The target was a DUF2188 domain-containing protein from Nonomuraea.

Target sequence: MGHHHTPCTPRPARQLFEITALDAAGEQWHTIGWGVDRAEAETVAQDCVTRPVSPYRAARVRHDGRLIAEHHRRAR

Starting nanobody, numbered sequentially along the chain: EVQLVESGGGLVQPGRSLTLSCAASGFTFDLQIMGWYRQAPGKQRELVAAIFRDITSIADSVKGRFTISRDNAKNSIYLQMNSLRPEDTALYYCAAYERAIRKFYWGQGTQVTVSS

Here is the predicted structure of the unmutated complex.
């Protein structure tokens, strides 16, 4: 039989994932989305640079203020 | 129609506190990621804080001073700003992100000015 315990250590705080994208002129990074986990955020970022018509040349995933992934539109 | 209405901005002295509110309508509130951005003159808009259900993100520049929260009964989010500094002076925007359609919504902004 188990019994309920208050955790002895704090639960790790989850952080949201921010997706930003660089406009085609290469001048500014714009927030284009958010994800609740890395996989969702990476999908948004990858779709941003792989679809045939996009106003963006690159996309980044940021988490807790840190850059964790960057994707670039292929020249061809 | 989605609407985001900010309030609570104003002029305050350094070291004081201020609470911003954003009331949202036009979507299922609990499903949206919401947050606060700010833009100072001559600078790009920057993330301050974001919240989704029980998950929060806070920008490093305001960690320990600002706290984001939500009240689902009032369809609102809040930004508690403590220990305000002159560099916190900016136009503060409420934002909502509808994940299902990958769409951002922005409020009109509320001005916060921190000056002696």
């Amino acid at each position: 039989m188990g019994h309920h315990h208050t955790p002895c250590t704090p639960r790790p705080a989850r952080q949201l994932f921010e997706i930003t994208a660089l406009d085609a002129a290469g001048e500014q990074w714009h927030t284009i989305g958010w994800g609740v986990d890395r996989a969702e955020a990476e999908t948004v970022a990858q779709d941003c640079v792989t679809r045939p018509v996009s106003p963006y040349r690159a996309a980044r995933v940021r988490h807790d203020g840190r850059l964790i992934a960057e994707h670039h539109r292929r020249a061809r | 129609e989605v609407q985001l209405v900010e309030s609570g901005g104003g002029l305050v002295q350094p070291g004081r506190s201020l609470t911003l509110s954003c009331a949202a309508s036009g979507f299922t509130f609990d499903l949206q990621i919401m947050g606060w951005y700010r833009q100072a003159p001559g600078k790009q808009r920057e993330l301050v804080a974001a919240i989704f259900r029980d998950i929060t993100s806070i920008a490093d520049s305001v960690k320990g001073r600002f706290t984001i929260s939500r009240d689902n009964a009032k369809n609102s989010i809040y930004l508690q700003m403590n220990s305000l500094r002159p560099e916190d002076t900016a136009l503060y925007y409420c934002a909502a992100y509808e994940r299902a359609i990958r769409k951002f919504y922005w409020g009109q902004g509320t001005q916060v000015t921190v000056s002696s």

All structures and binding effects described here were predicted computationally, and none was measured.

The first variant changed isoleucine 55 to alanine in the binder's CDR2, where the isoleucine had rested against target Arg14, Gln15 and Leu16. It was flagged as probably tighter than the starting design and became the baseline. Ala55 kept only the Arg14 contact, binder Phe52 also reached Arg14, and binder Ser57 lost a hydrogen bond to the Leu16 backbone. A smaller side chain may have let CDR2 settle more comfortably against this target loop.

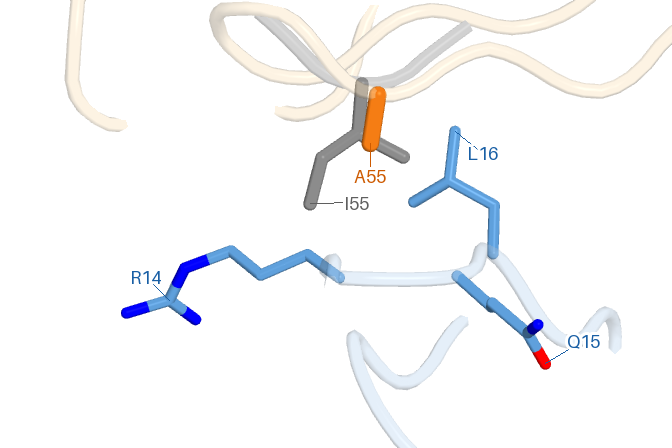
Isoleucine 55 to alanine, with the old side chain gray, the new one orange, and target Arg14, Gln15 and Leu16 blue. Each close-up shows one of several predicted models, with close polar atoms joined by dashes; some don't hold up in repeat predictions, and the text doesn't count them.

In CDR1, isoleucine 33 to tryptophan replaced a residue that lay against target Leu16 and Trp34. The variant showed sharply reduced predicted binding and could not be placed reliably on the target. The indole was probably too large for the space beside those two hydrophobic residues.

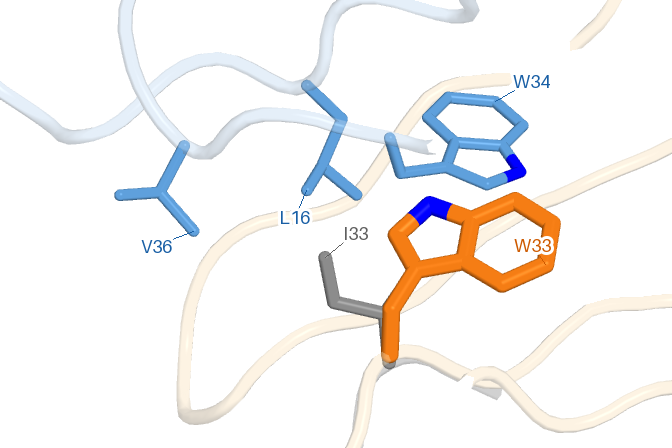
Isoleucine 33 to tryptophan, overlaid on the earlier pose beside target Leu16, Trp34 and Val36.

Tyrosine 97 to methionine was paired with arginine 102 to tryptophan in CDR3. The tyrosine had covered target Gly33 and Trp34, while the arginine had touched Val44 and formed a salt bridge with Asp47 on the target's helix. This sequence was predicted to bind far more loosely, with no dependable binding geometry. Losing the flat ring, the charge pair or both could have been responsible.

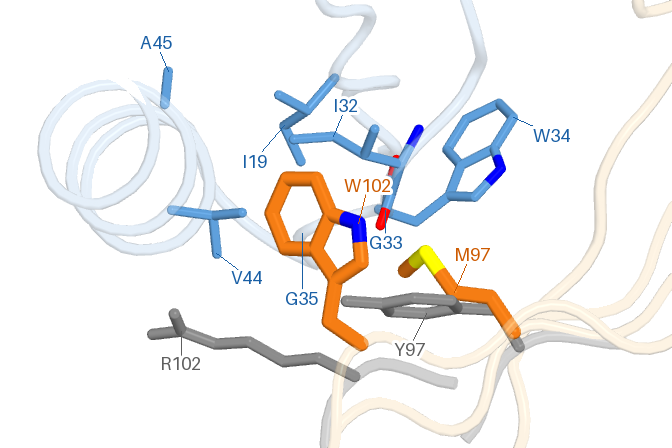
Tyrosine 97 to methionine and arginine 102 to tryptophan, overlaid on the earlier pose near target Gly33, Trp34 and Val44.

A CDR2 variant combined isoleucine 51 to alanine, phenylalanine 52 to methionine and serine 57 to threonine. Ile51 had grazed target Leu16, Phe52 had contacted target Arg14, Leu16 and Val36, and Ser57 had touched target Leu16 and Trp34 while hydrogen bonding to Asp64. Modelled binding was poorer. Met52 retained the same partners, Thr57 lost Trp34, and binder Gln44 gained a hydrogen bond to the backbone of target Glu27. Less snug hydrophobic packing was a plausible cause, though no single substitution could be blamed.

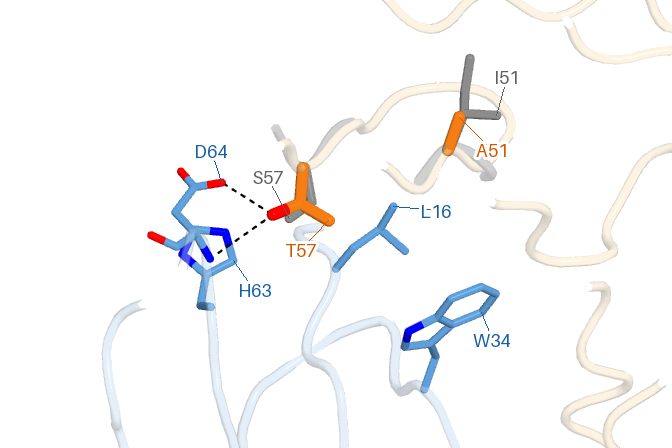
Serine 57 to threonine and isoleucine 51 to alanine, with target Leu16, Trp34 and Asp64.

Aspartate 54 to serine in CDR2 was evaluated with tyrosine 97 to asparagine in CDR3. Asp54 had no stable partner, whereas Tyr97 had lain over target Gly33 and Trp34. The computed effect was strongly unfavorable. Asn97 kept Gly33 but traded packing against Trp34 for a hydrogen bond to its backbone. Binder Thr56 gained a backbone hydrogen bond with target Arg14, which binder Phe52 no longer touched. The new polar contacts may have been poor compensation for an aromatic ring.

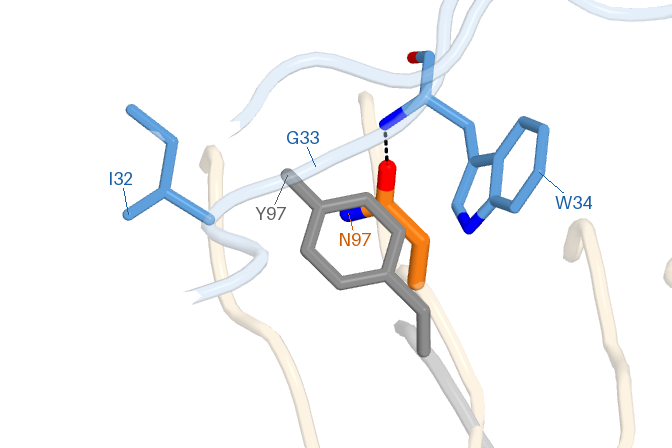
Tyrosine 97 to asparagine, with target Ile32, Gly33 and Trp34.

Serine 57 to tyrosine altered the CDR2 residue that touched target Leu16 and Trp34 and hydrogen bonded to Asp64. Introducing it greatly decreased predicted affinity. Tyr57 merely leaned against Asp64, without the hydrogen bond or either hydrophobic contact, suggesting that its rigid ring could not fit where the serine had sat.

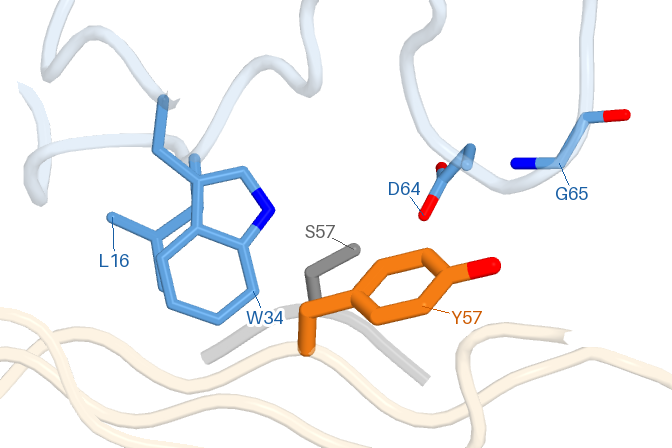
Serine 57 to tyrosine, with target Leu16, Trp34 and Asp64.

Isoleucine 51 to tyrosine and serine 57 to arginine were made together in CDR2. Ile51 had only brushed target Leu16, and Ser57 had contacted target Leu16, Trp34 and Asp64. The pair was predicted to bind more tightly and joined Ala55 in the baseline. Tyr51 made no lasting contact, while Arg57 formed a salt bridge with target Glu18 despite lying near target Arg62. Binder Phe52 exchanged target Arg14 for Gln15. The new charge pair was the likeliest explanation, although the arginine was not tested alone.

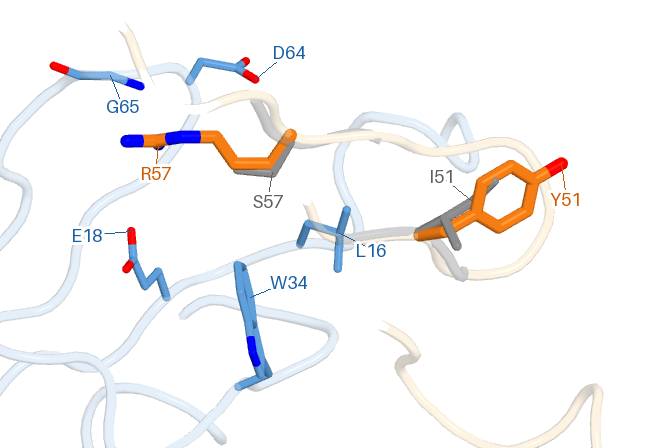
Serine 57 to arginine and isoleucine 51 to tyrosine near target Leu16, Glu18 and Trp34, with the old binder overlaid on the new pose.

The next variant carried phenylalanine 52 to arginine in CDR2, with arginine 99 to tryptophan and arginine 102 to lysine in CDR3. Phe52 had touched target Gln15, Leu16 and Val36. Arg99 and Arg102 had lain against target Val36 and Val44 and paired with Glu40 and Asp47, respectively. The variant showed greatly reduced predicted binding, and its placement was uncertain. It put a charge on a largely hydrophobic patch and removed one from beside the acidic helix, either of which could have been costly.

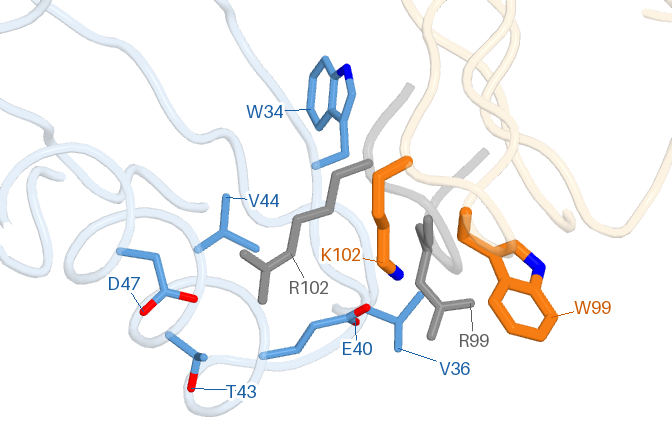
Arginine 102 to lysine and arginine 99 to tryptophan, overlaid on the earlier pose with target Val36, Glu40, Val44 and Asp47.

Tyrosine 97 to asparagine was then made alone, at the CDR3 contact with target Gly33 and Trp34. The sequence was expected to bind much more loosely, and no reliable complex emerged. On this baseline, the asparagine was harmful without any change at binder position 54. Glycine leaves a strand's backbone exposed, and a broad ring probably covered that flat surface better than a short amide could.

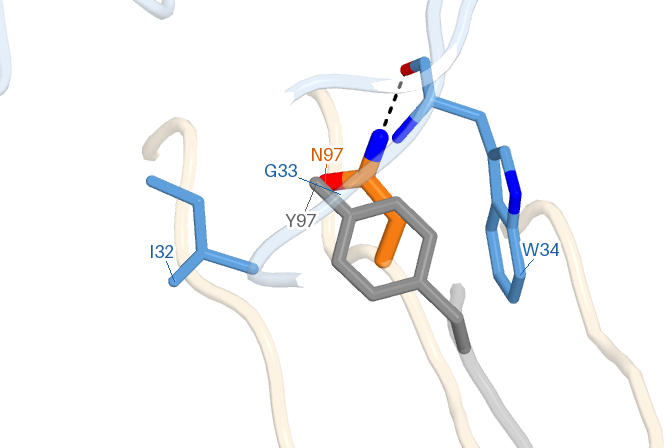
Tyrosine 97 to asparagine as a single substitution, with target Ile32, Gly33 and Trp34.

Phenylalanine 104 to tyrosine added a hydroxyl to the CDR3 ring that sat against target Ile32, Gly33 and Trp34. Modelled binding was far poorer, with no trustworthy structure to explain it. The hydroxyl may have been crowded or buried without a hydrogen bonding partner.

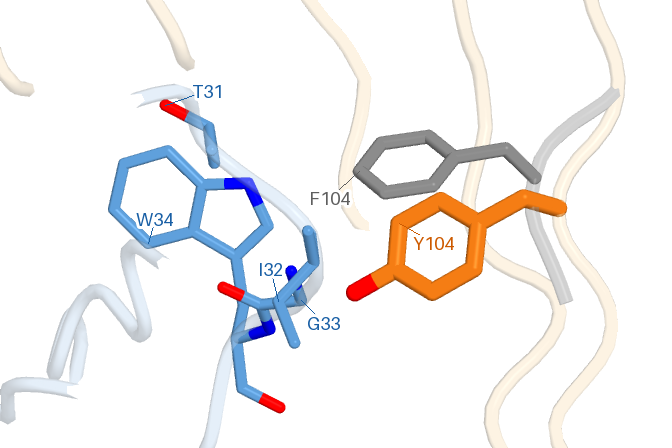
Phenylalanine 104 to tyrosine, overlaid on the earlier pose with target Thr31, Ile32, Gly33 and Trp34.

Tyrosine 97 to tryptophan placed a different aromatic at the CDR3 site over target Gly33 and Trp34. The prediction was strongly unfavorable. Trp97 kept both contacts, reached target Val44 and hydrogen bonded to the Trp34 backbone, but the binder shifted. Its Tyr37 and Arg57 found new partners, while its framework residues Leu47 and Ala50 came away from Trp34 and Tyr37 left target Thr31. The larger ring apparently gained local contacts at the expense of the overall fit.

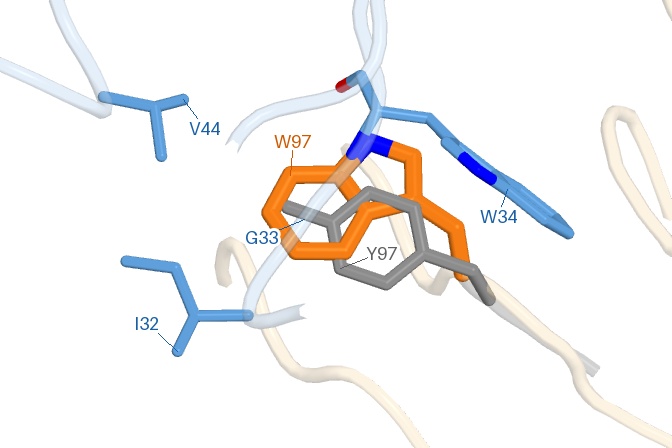
Tyrosine 97 to tryptophan, with target Gly33, Trp34 and Val44.

Arginine 57 to isoleucine in CDR2 accompanied tyrosine 97 to threonine and arginine 99 to leucine in CDR3. The arginines had formed salt bridges with target Glu18 and Glu40, and the tyrosine had covered target Gly33 and Trp34. Introducing all three sharply decreased computed affinity and left the binder's position unresolved. The loss of the charge pairs and of the ring may each have contributed.

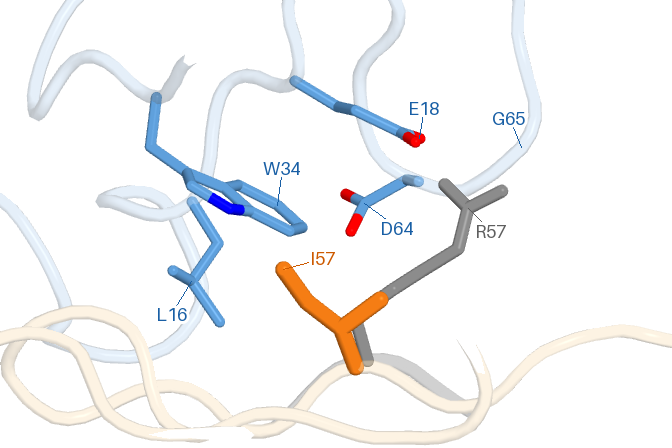
Arginine 57 to isoleucine, overlaid on the earlier pose with target Leu16, Glu18 and Trp34.

Arginine 53 to histidine in CDR2 was combined with phenylalanine 104 to valine in CDR3. Arg53 had scarcely reached target Gln15, whereas Phe104 had lain along target Ile32, Gly33 and Trp34. The variant was flagged as probably much looser than the baseline and yielded no convincing complex. Valine's shorter reach across the strand seemed the likelier cause, but the two effects were not separated.

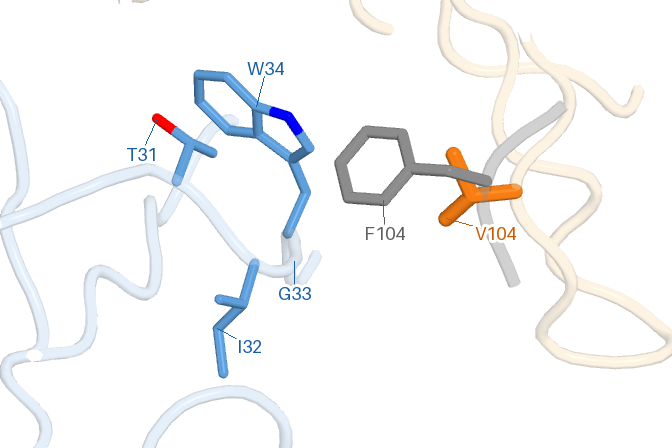
Phenylalanine 104 to valine, overlaid on the earlier pose with target Ile32, Gly33 and Trp34.

Another CDR3 variant combined tyrosine 97 to isoleucine, arginine 99 to tyrosine and arginine 102 to methionine. The original residues had engaged target Gly33 and Trp34, Val36 and Glu40, and Val44 and Asp47, respectively. It showed greatly reduced predicted binding, without a credible bound arrangement. Neutral side chains could not form salt bridges with the helix, which probably compounded the loss of Tyr97.

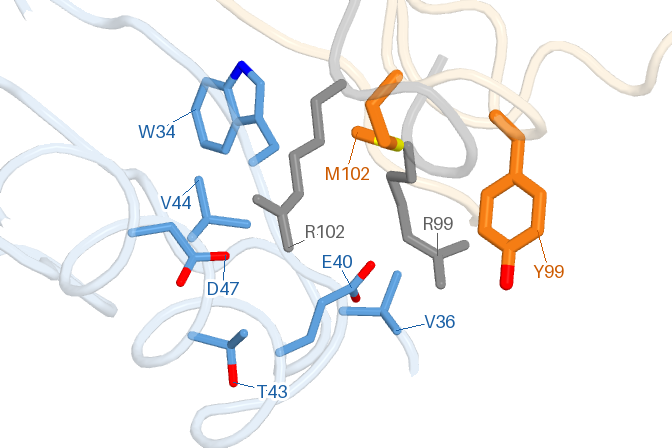
Arginine 102 to methionine and arginine 99 to tyrosine, overlaid on the earlier pose with target Val36, Glu40, Val44 and Asp47.

Alanine 55 to isoleucine and arginine 57 to serine restored two starting CDR2 residues, alongside tyrosine 97 to aspartate in CDR3. In the baseline, Ala55 had touched target Leu16, Arg57 had paired with target Glu18, and Tyr97 had covered target Gly33 and Trp34. The sequence was predicted to bind far more loosely. The binder shifted, with Ile55 and Ser57 contacting the target loop around Gln15, and Asp97 keeping the tyrosine's partners and hydrogen bonding to the Trp34 backbone. Binder Tyr37 gained contacts, but Leu47 left target Trp34 and Arg99 left target Val36. The additions apparently could not replace the ring and salt bridge.

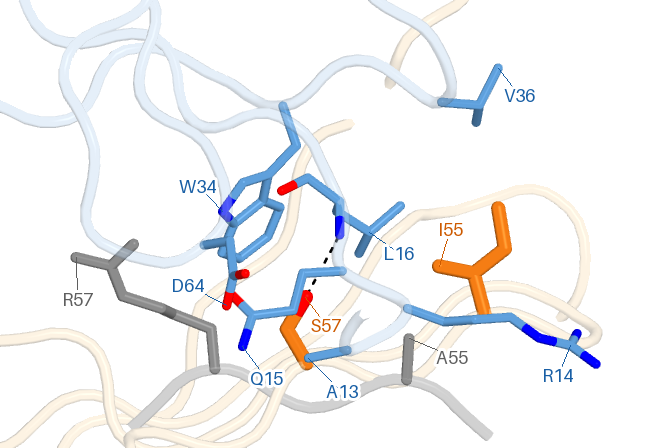
Alanine 55 to isoleucine and arginine 57 to serine, with target Arg14, Gln15, Leu16 and Val36.

Aspartate 54 to glutamate in CDR2 came with tyrosine 97 to phenylalanine in CDR3. Asp54 had skimmed target Pro12, and Tyr97 had rested on target Gly33 and Trp34. Modelled binding was much poorer. Glu54 found no stable partner, while Phe97 retained both contacts and added target Val44, so the contacts did not explain the result. The tyrosine hydroxyl may have mattered, but the glutamate could not be ruled out.

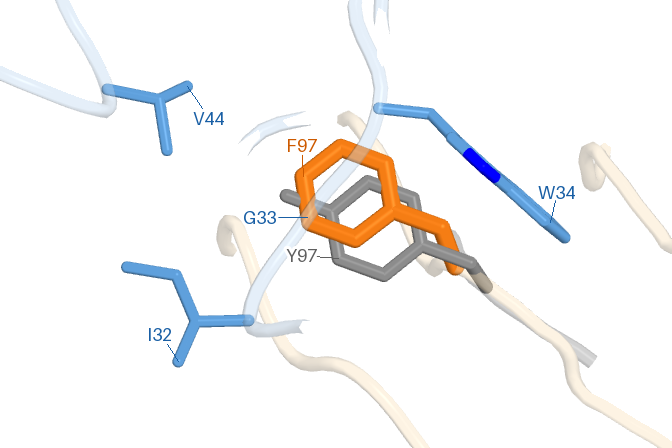
Tyrosine 97 to phenylalanine, with target Gly33, Trp34 and Val44.

Isoleucine 33 to valine in CDR1 was evaluated with tyrosine 51 to isoleucine and threonine 56 to glutamate in CDR2. Ile33 had contacted target Leu16 and Trp34, Tyr51 had no regular partner, and Thr56 had only grazed Leu16. The prediction was favorable, and all three entered the baseline. Glu56 formed backbone-to-backbone hydrogen bonds with target Arg14 and Leu16, and binder Asp54 gained a salt bridge with Arg14. Val33 kept only Trp34, Ile51 brushed Leu16, and binder Phe52 and Phe104 lost target Gln15 and Trp34, respectively. Closer pairing of CDR2 with the target loop probably helped, though no one substitution could be credited.

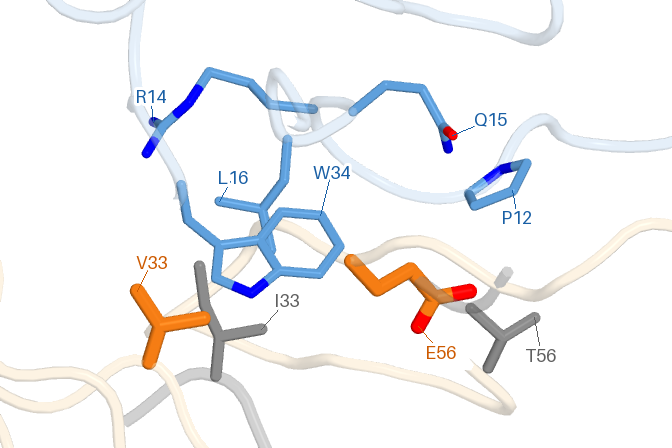
Isoleucine 33 to valine and threonine 56 to glutamate, with target Arg14, Leu16 and Trp34.

Tyrosine 97 to leucine put an aliphatic side chain at the CDR3 contact with target Gly33 and Trp34. Introducing it greatly decreased predicted affinity, and the binder could not be positioned with confidence. Hydrophobicity alone seemed insufficient at this site.

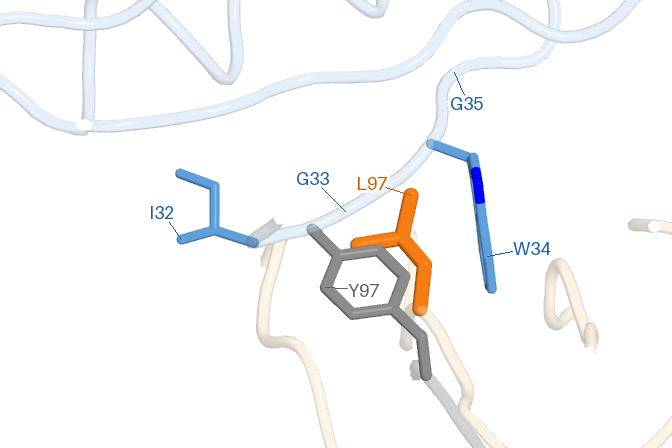
Tyrosine 97 to leucine, with target Ile32, Gly33 and Trp34.

The best design overall carried isoleucine 33 to valine, isoleucine 55 to alanine, threonine 56 to glutamate and serine 57 to arginine, with position 51 back at isoleucine. It was predicted to bind far better than the starting nanobody, and its interface was modelled with confidence.

Final sequence: EVQLVESGGGLVQPGRSLTLSCAASGFTFDLQVMGWYRQAPGKQRELVAAIFRDAERIADSVKGRFTISRDNAKNSIYLQMNSLRPEDTALYYCAAYERAIRKFYWGQGTQVTVSS

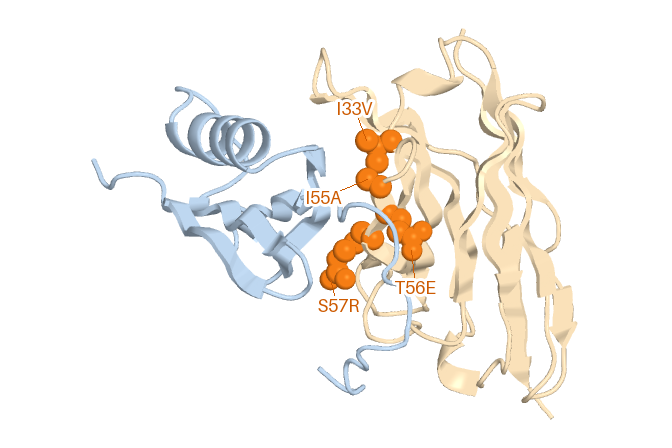
The final complex, with the target pale blue, the binder pale orange and the side chains that differ from the start as orange spheres.

The predictions favored a binder that covered the target strand around Gly33 and Trp34 with closely fitted side chains. Binder Val33, Leu47 and Ala50 surrounded Trp34, Tyr37 hydrogen bonded to it, and Tyr97 and Phe104 lay over the strand. Position 97 did best with tyrosine: asparagine, leucine and tryptophan were each strongly disfavored alone, as was every combination that replaced it. Position 104 preferred phenylalanine even to tyrosine, and position 33 suited valine or isoleucine.

Around that core, the favored design matched the target's charges, with binder Arg57, Arg99 and Arg102 facing target Glu18, Glu40 and Asp47, although their individual contributions were never isolated. Along the target loop from Arg14 to Leu16, the predictions favored a small residue at binder position 55, in a CDR2 that offered hydrophobic Phe52, acidic Asp54 and backbone pairing through Glu56. They argued against tryptophan at 33, tyrosine at 57 and combinations that removed the CDR3 arginines, and against accepting extra contacts at the price of shifting the framework away from target Trp34.